A protein surface made of small or nonpolar side chains and exposed backbone poses a double problem: a binder must cover the nonpolar groups while supplying partners for peptide groups that would otherwise hydrogen-bond to water. The site considered here, on a DUF1330 domain-containing protein from Pleosporales, is largely of this kind, running from a helix through a loop into a strand. All structures and binding effects described below come from prediction, not measurement.

Target sequence: MPCLPINYTALAEASKSFDPTTPIYMLNLLKYRPQATYLPEHAALAGEPCTGPDAWHRYVTALGPLLPTGAARFFVGNVVAEAVVPKGESWDVVGINVYPSLDAFRKMVESRQYQEGAMPHRLAALEDFRLVVLDKLEF

Starting design, an 81-residue minibinder: MRRLEDLSPEEREELKKKLEKINENFYFKGQGQPGAEKKLEEELRKKSPEEIRLLYELMLELPWNPDNALFKIIKKVYEEL

In the starting model, the binder's first helix lies against target H57, V60, T61, G64 and L67, and the loop after its third helix follows the target backbone from G64 to T69. Each variant is compared with the parent sequence, the best design up to that point, and its changes are carried forward only where stated. Residues belong to the binder unless marked as the target's.

The variant K29Y+L62R+W64R+N65L is a poorer predicted binder than the starting design. In the parent sequence, loop residue N65 hydrogen-bonds to the backbone of target P65 and L66, W64 grazes target P65, and K29 and L62 make no steady contact. The variant cannot be placed with confidence. Loss of the N65 amide is a plausible cause, but it is not separated from the other changes.

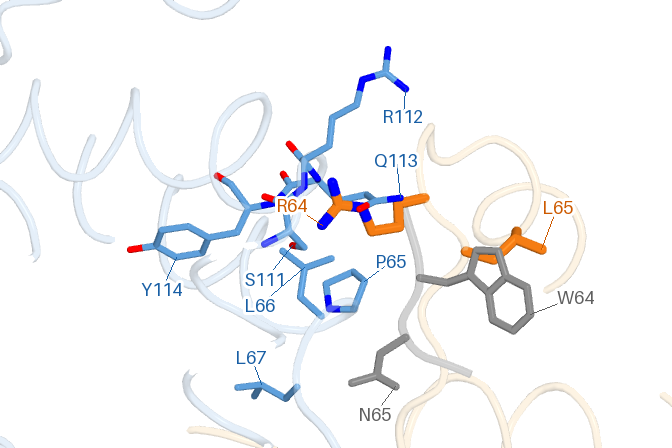
N65L and W64R, overlaid on the parent pose near target P65, L66 and Q113, with old side chains in gray, new ones in orange and target residues in blue. Here and below, any dashes link polar atoms that lie close in one sampled model; the text counts only contacts that most of the models share.

W64Y gives a better predicted binder and is carried forward. Where tryptophan only brushes target P65, tyrosine settles against it. Aromatic rings pair well with proline, and the smaller ring probably fits more easily from this loop position.

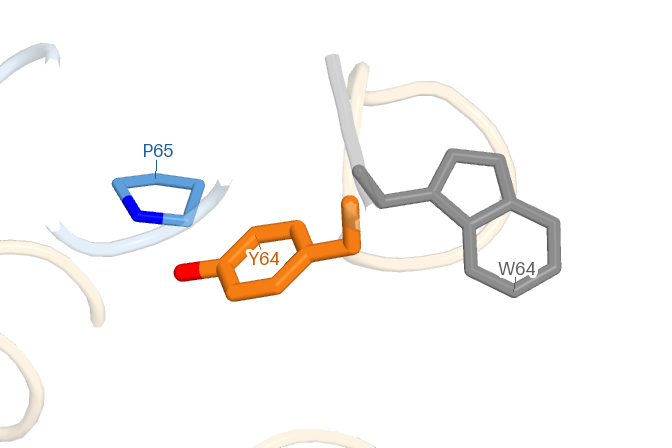
W64Y beside target P65.

With N23Q+F28W+Q31H+N68L, the design is a much poorer predicted binder and has no reliable pose. In the parent sequence, N23 and F28 of the first helix rest on target G64 and V60, respectively, and Q31 bonds to the backbone of target A71. Loop residue N68 hydrogen-bonds to the backbone of target G64, P65 and L67. Leucine cannot replace those side-chain bonds, though added bulk at the other positions may also matter.

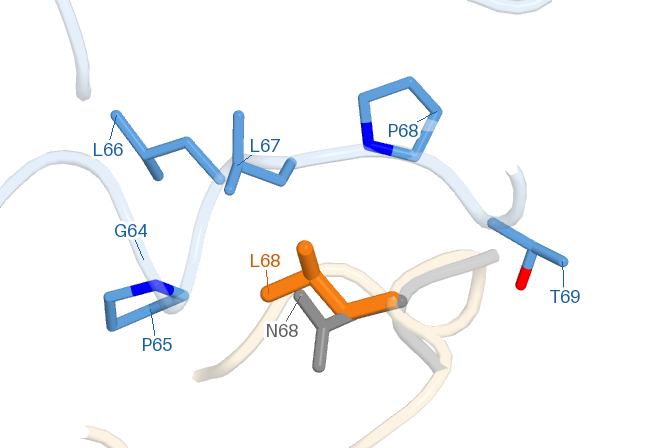
N68L, overlaid on the parent pose along target G64 to T69.

N23D+Q31G yields a better predicted binder, which becomes the parent sequence. D23 stays against target G64, while glycine at loop position 31 gives up the bond to target A71 and most of the contact with target A72. Elsewhere, Y27 gains a backbone-to-backbone hydrogen bond with target R73, and A69 loses its bond to target T69. Glycine may let the end of the first helix approach the target strand, although neither change is tested alone here.

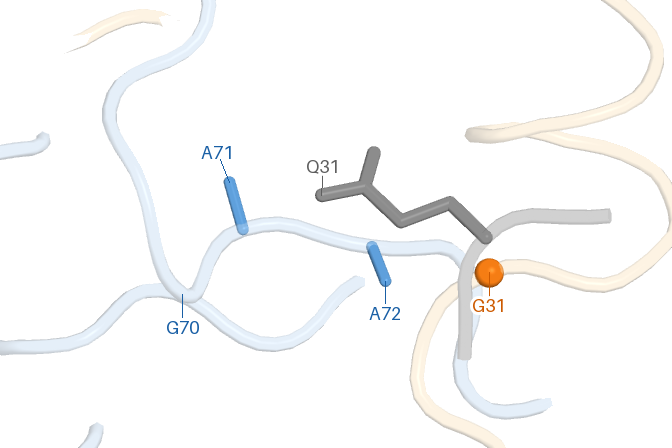
Q31G next to target G70, A71 and A72.

The pair E24P+K72R makes a much poorer predicted binder, with no trustworthy placement. In the parent sequence, E24 hydrogen-bonds to target H57, and K72 of the fourth helix to target T69. Proline removes the carboxylate and probably distorts the first helix; the arginine's share in the result is unknown.

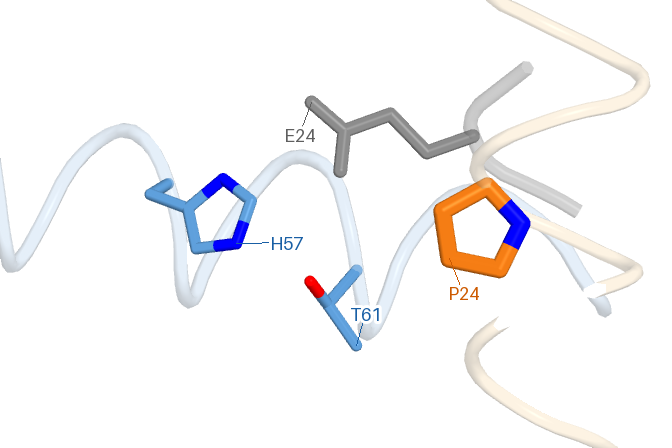
E24P with target H57 and T61.

G32L+A69V is a much poorer predicted binder, and its position on the target is unresolved. G32, in a loop, and A69, in the fourth helix, only skim target A72 and T69, respectively. Light contact need not mean free space, and branched nonpolar side chains may suit these spots badly.

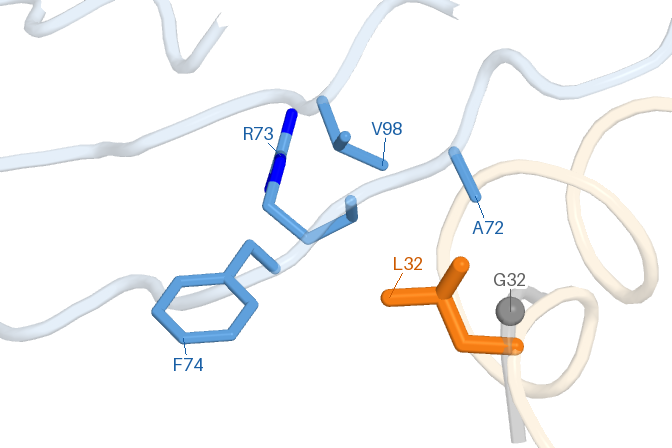
G32L near target A72, R73, F74 and V98.

Combining Y27W+P63L+D67L+A69Q produces a much poorer predicted binder that lacks a dependable pose. The parent sequence sets Y27 against target L67 and P63 against target L66 and Q113, while D67 hydrogen-bonds to target T69, with A69 close by. Several parts of the interface are altered together, so no single change can be blamed.

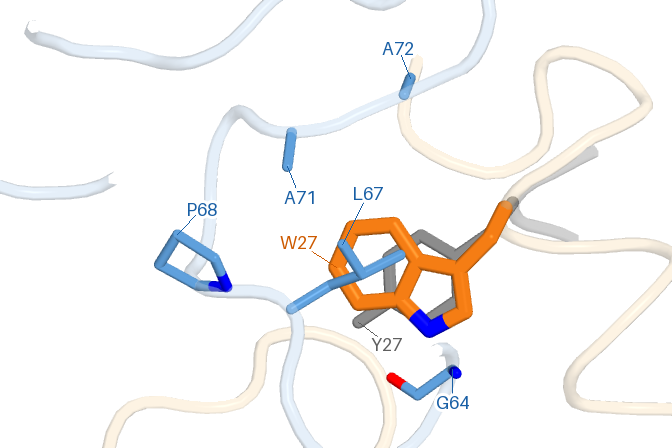
Y27W, overlaid on the parent pose near target G64, L67 and A71.

The variant E5K+D23Q+P63G+L70I is a much poorer predicted binder. Q23 still meets target G64, and positions 5 and 70 remain without steady contact. G63 loses the proline's contact with target L66 and scarcely reaches target Q113. The bonds from E24 to target H57 and from K72 to target T69 also disappear, as does the packing of N65 against target L66. A loop loosened by exchanging proline for glycine could contribute to such scattered losses.

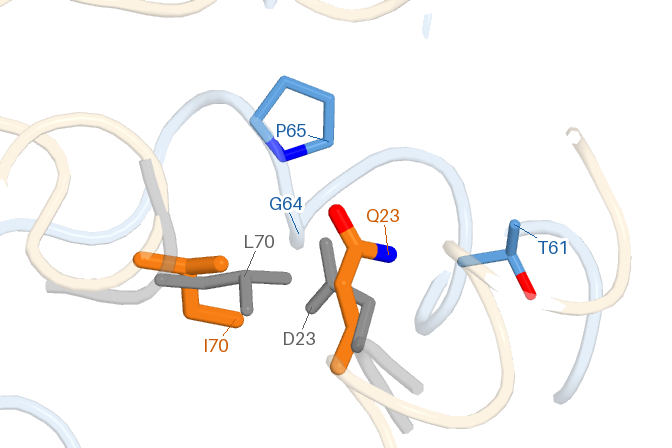
D23Q and L70I, with target T61, G64 and P65.

F28H alone gives a much poorer predicted binder, for which no confident complex emerges. In the parent sequence, F28 lies against target V60, L67 and R73, and its backbone bonds to that arginine. Histidine is smaller and more polar, so the result suggests that this patch needs a hydrophobic ring.

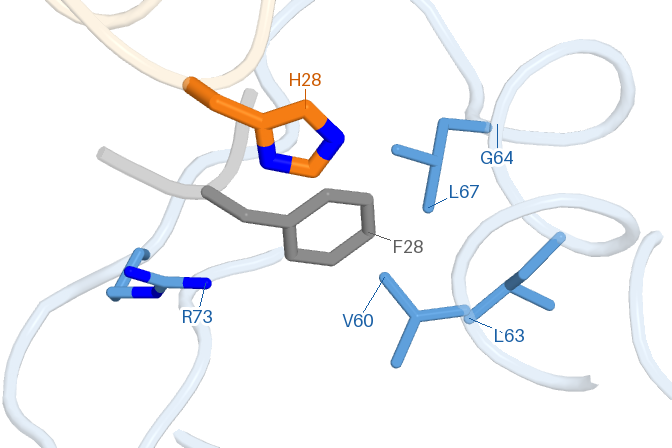
F28H among target V60, L63, L67 and R73.

A much poorer predicted binder results from E20A+E24D+Y27P+G32R, and its binding mode is uncertain. These changes affect the contact of E20 with target T61, the bond from E24 to target H57, and the contacts of Y27 with target L67 and R73. They also put a large charged group near target A72. Proline at 27 is a likely contributor, since it removes an aromatic ring and tends to break helices.

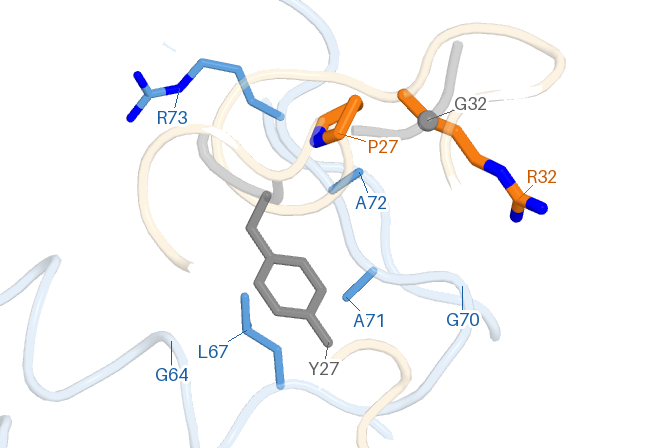
Y27P and G32R, overlaid on the parent pose near target L67, A72 and R73.

G32N leaves predicted binding about the same, and the parent sequence stands. Asparagine makes fuller contact with target A72, and the A69 backbone regains its bond to target T69, but N68 loses its bond to target P65. These effects may cancel. Position 32 can evidently hold a side chain in the model, so glycine is not required there.

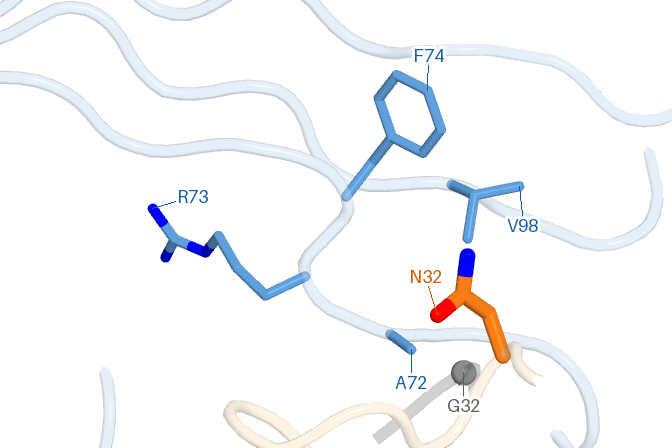
G32N near target A72, R73, F74 and V98.

With D23M+G31V, the design is a much poorer predicted binder. M23 lies against target P65 in place of target G64, and V31 meets target A72. Y27 adds contact with target G64, and N68 with target P65. These mostly added contacts do not explain the result.

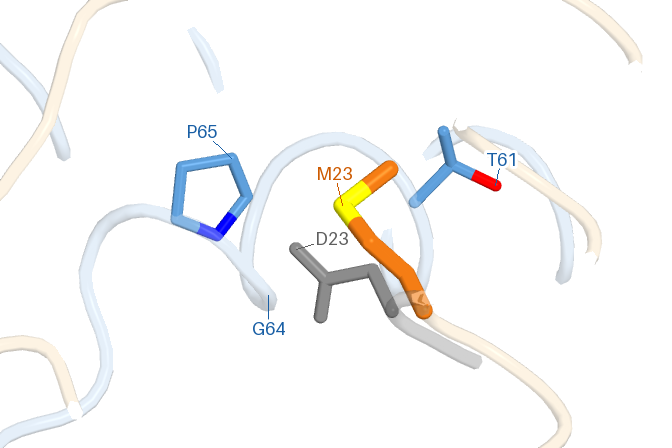
D23M beside target T61, G64 and P65.

E20D+Y27F+G32N+L62I is a better predicted binder, and all its changes are kept. F27 retains the contact with target L67 and the backbone bond with target R73, and now also nestles against target A71, A72, R73 and N97. Losing the hydroxyl may let the ring sit deeper without burying a polar group. N32 meets target G70 and A72, I62 of the third helix reaches target P65, and D20 stays on target T61. As with G32N alone, A69 gains its bond to target T69 and N68 loses its bond to target P65. Because G32N was neutral by itself, the gain probably involves the other changes.

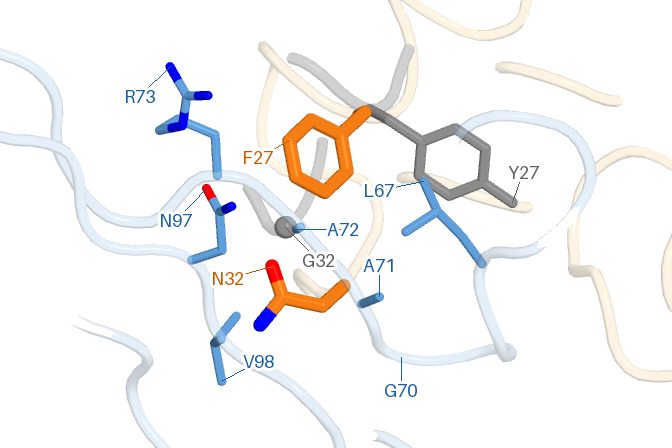
Y27F and G32N with target L67, G70 to R73, N97 and V98.

D67L makes a much poorer predicted binder that cannot be docked reliably. In the parent sequence, this loop residue hydrogen-bonds to target T69 through its backbone. Leucine has the same backbone groups, so aspartate probably helps by shaping the loop, or through the side-chain bond to the target T69 backbone seen in some models.

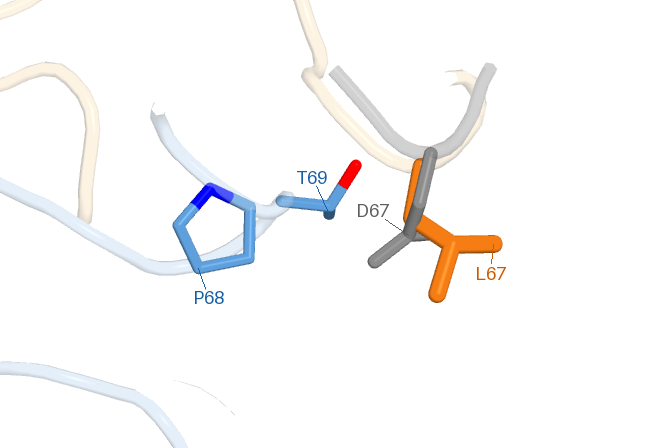
D67L, overlaid on the parent pose beside target P68 and T69.

The pair D67V+A69I gives a much poorer predicted binder with no settled pose. Both original residues use their backbones to bond to target T69, and A69 also rests against it. Bulky β-branched side chains may disturb this close approach, although the D67L result suggests that losing aspartate could be enough.

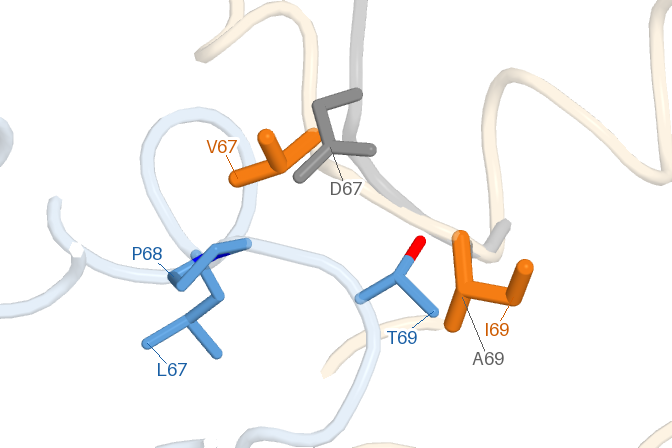
D67V and A69I, overlaid on the parent pose near target L67, P68 and T69.

D23N, which restores the starting residue, yields a better predicted binder and is retained. Asparagine keeps the contact with target G64 and adds a hydrogen bond to its backbone, while N68 gains contact with target P65. An amide can donate to a backbone carbonyl, which a charged carboxylate cannot. This also suggests that the earlier gain from N23D+Q31G came from the glycine, though the surroundings have since changed.

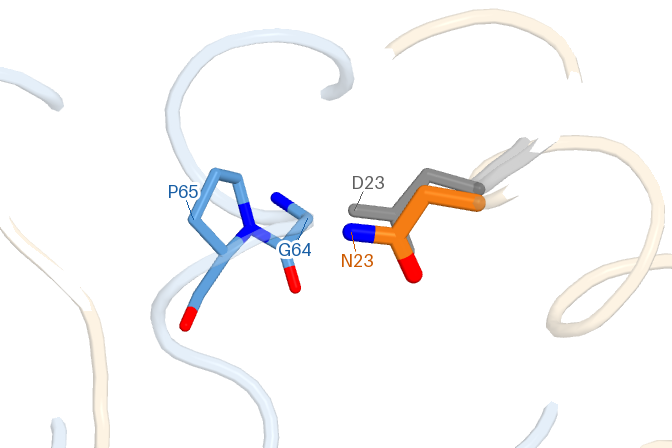
D23N beside target G64 and P65.

The variant N23V+E24D+D67I+K72R is a much poorer predicted binder, and its placement is unreliable. Every replaced residue makes hydrogen bonds in the parent sequence: N23 to target G64, E24 to target H57, and D67 and K72 to target T69. Removing or shifting these polar groups probably weakens both ends of the modelled interface.

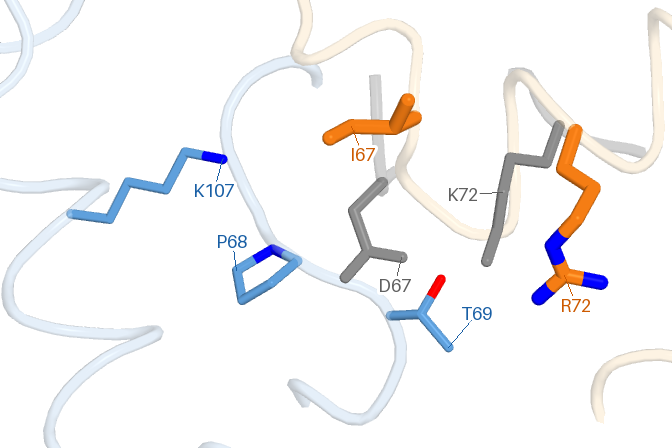
D67I and K72R, overlaid on the parent pose near target P68, T69 and K107.

E37M+I74V produces a better predicted binder and becomes the parent sequence. Position 37, in the second helix, only grazes target T69 before and after, and position 74, in the fourth, has no steady target contact. N32 gains contact with target V98, whereas P63 loses its packing with target Q113, N68 its packing with target P65, and D67 its side-chain bond to target T69. The contacts offer no clear reason for the gain.

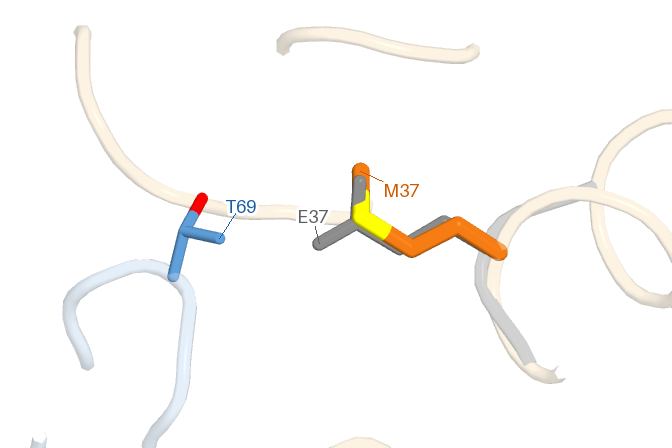
E37M near target T69.

With E24D, the design is a poorer predicted binder. Glutamate hydrogen-bonds to target H57 and T61, whereas aspartate only brushes target H57, V60 and T61. K72 gains contact with target T69, apparently without compensating. Since the charge is unchanged, the likely cause is the loss of reach in a side chain one methylene shorter.

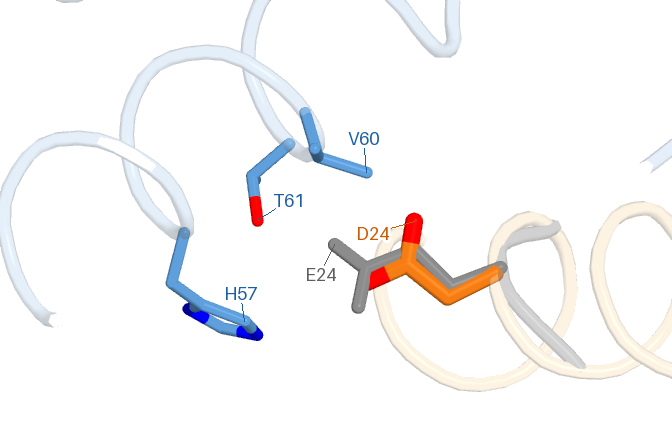
E24D facing target H57, V60 and T61.

The best design overall carries E20D+Y27F+Q31G+G32N+E37M+L62I+W64Y+I74V. It is a much better predicted binder than the starting design, and its interface is modelled with confidence.

Final sequence: MRRLEDLSPEEREELKKKLDKINENFFFKGGNQPGAMKKLEEELRKKSPEEIRLLYELMLEIPYNPDNALFKIVKKVYEEL

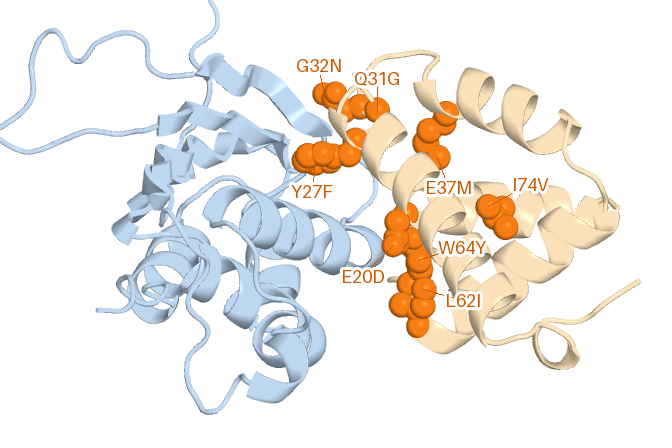
The whole final complex, with the target in pale blue, the binder in pale orange and side chains that differ from the start as orange spheres.

Against this target, the predictions favor hydrophobic rings flanked by well-placed polar groups. On the binder's first helix, F27 and F28 cover target V60, L67 and the strand around target R73. Beside them, position 23 does best with a short amide that bonds to the backbone of target G64, and position 24 with a glutamate long enough to reach target H57 and T61. The following loop appears to prefer glycine at 31 and accepts asparagine at 32. On the other side of the interface, I62 and Y64 cover target P65, with tyrosine preferred to tryptophan. N65, D67 and N68 supply short polar residues along the target backbone from G64 to T69, and A69 and K72 add bonds to target T69.

The clearest things to avoid, each computed as a single change, are histidine at 28, leucine at 67 and a shorter acid at 24. Variants with combined changes also argue, less directly, against proline in the first helix, glycine at 63, larger side chains at 69, and nonpolar replacements for the asparagines at 23, 65 and 68.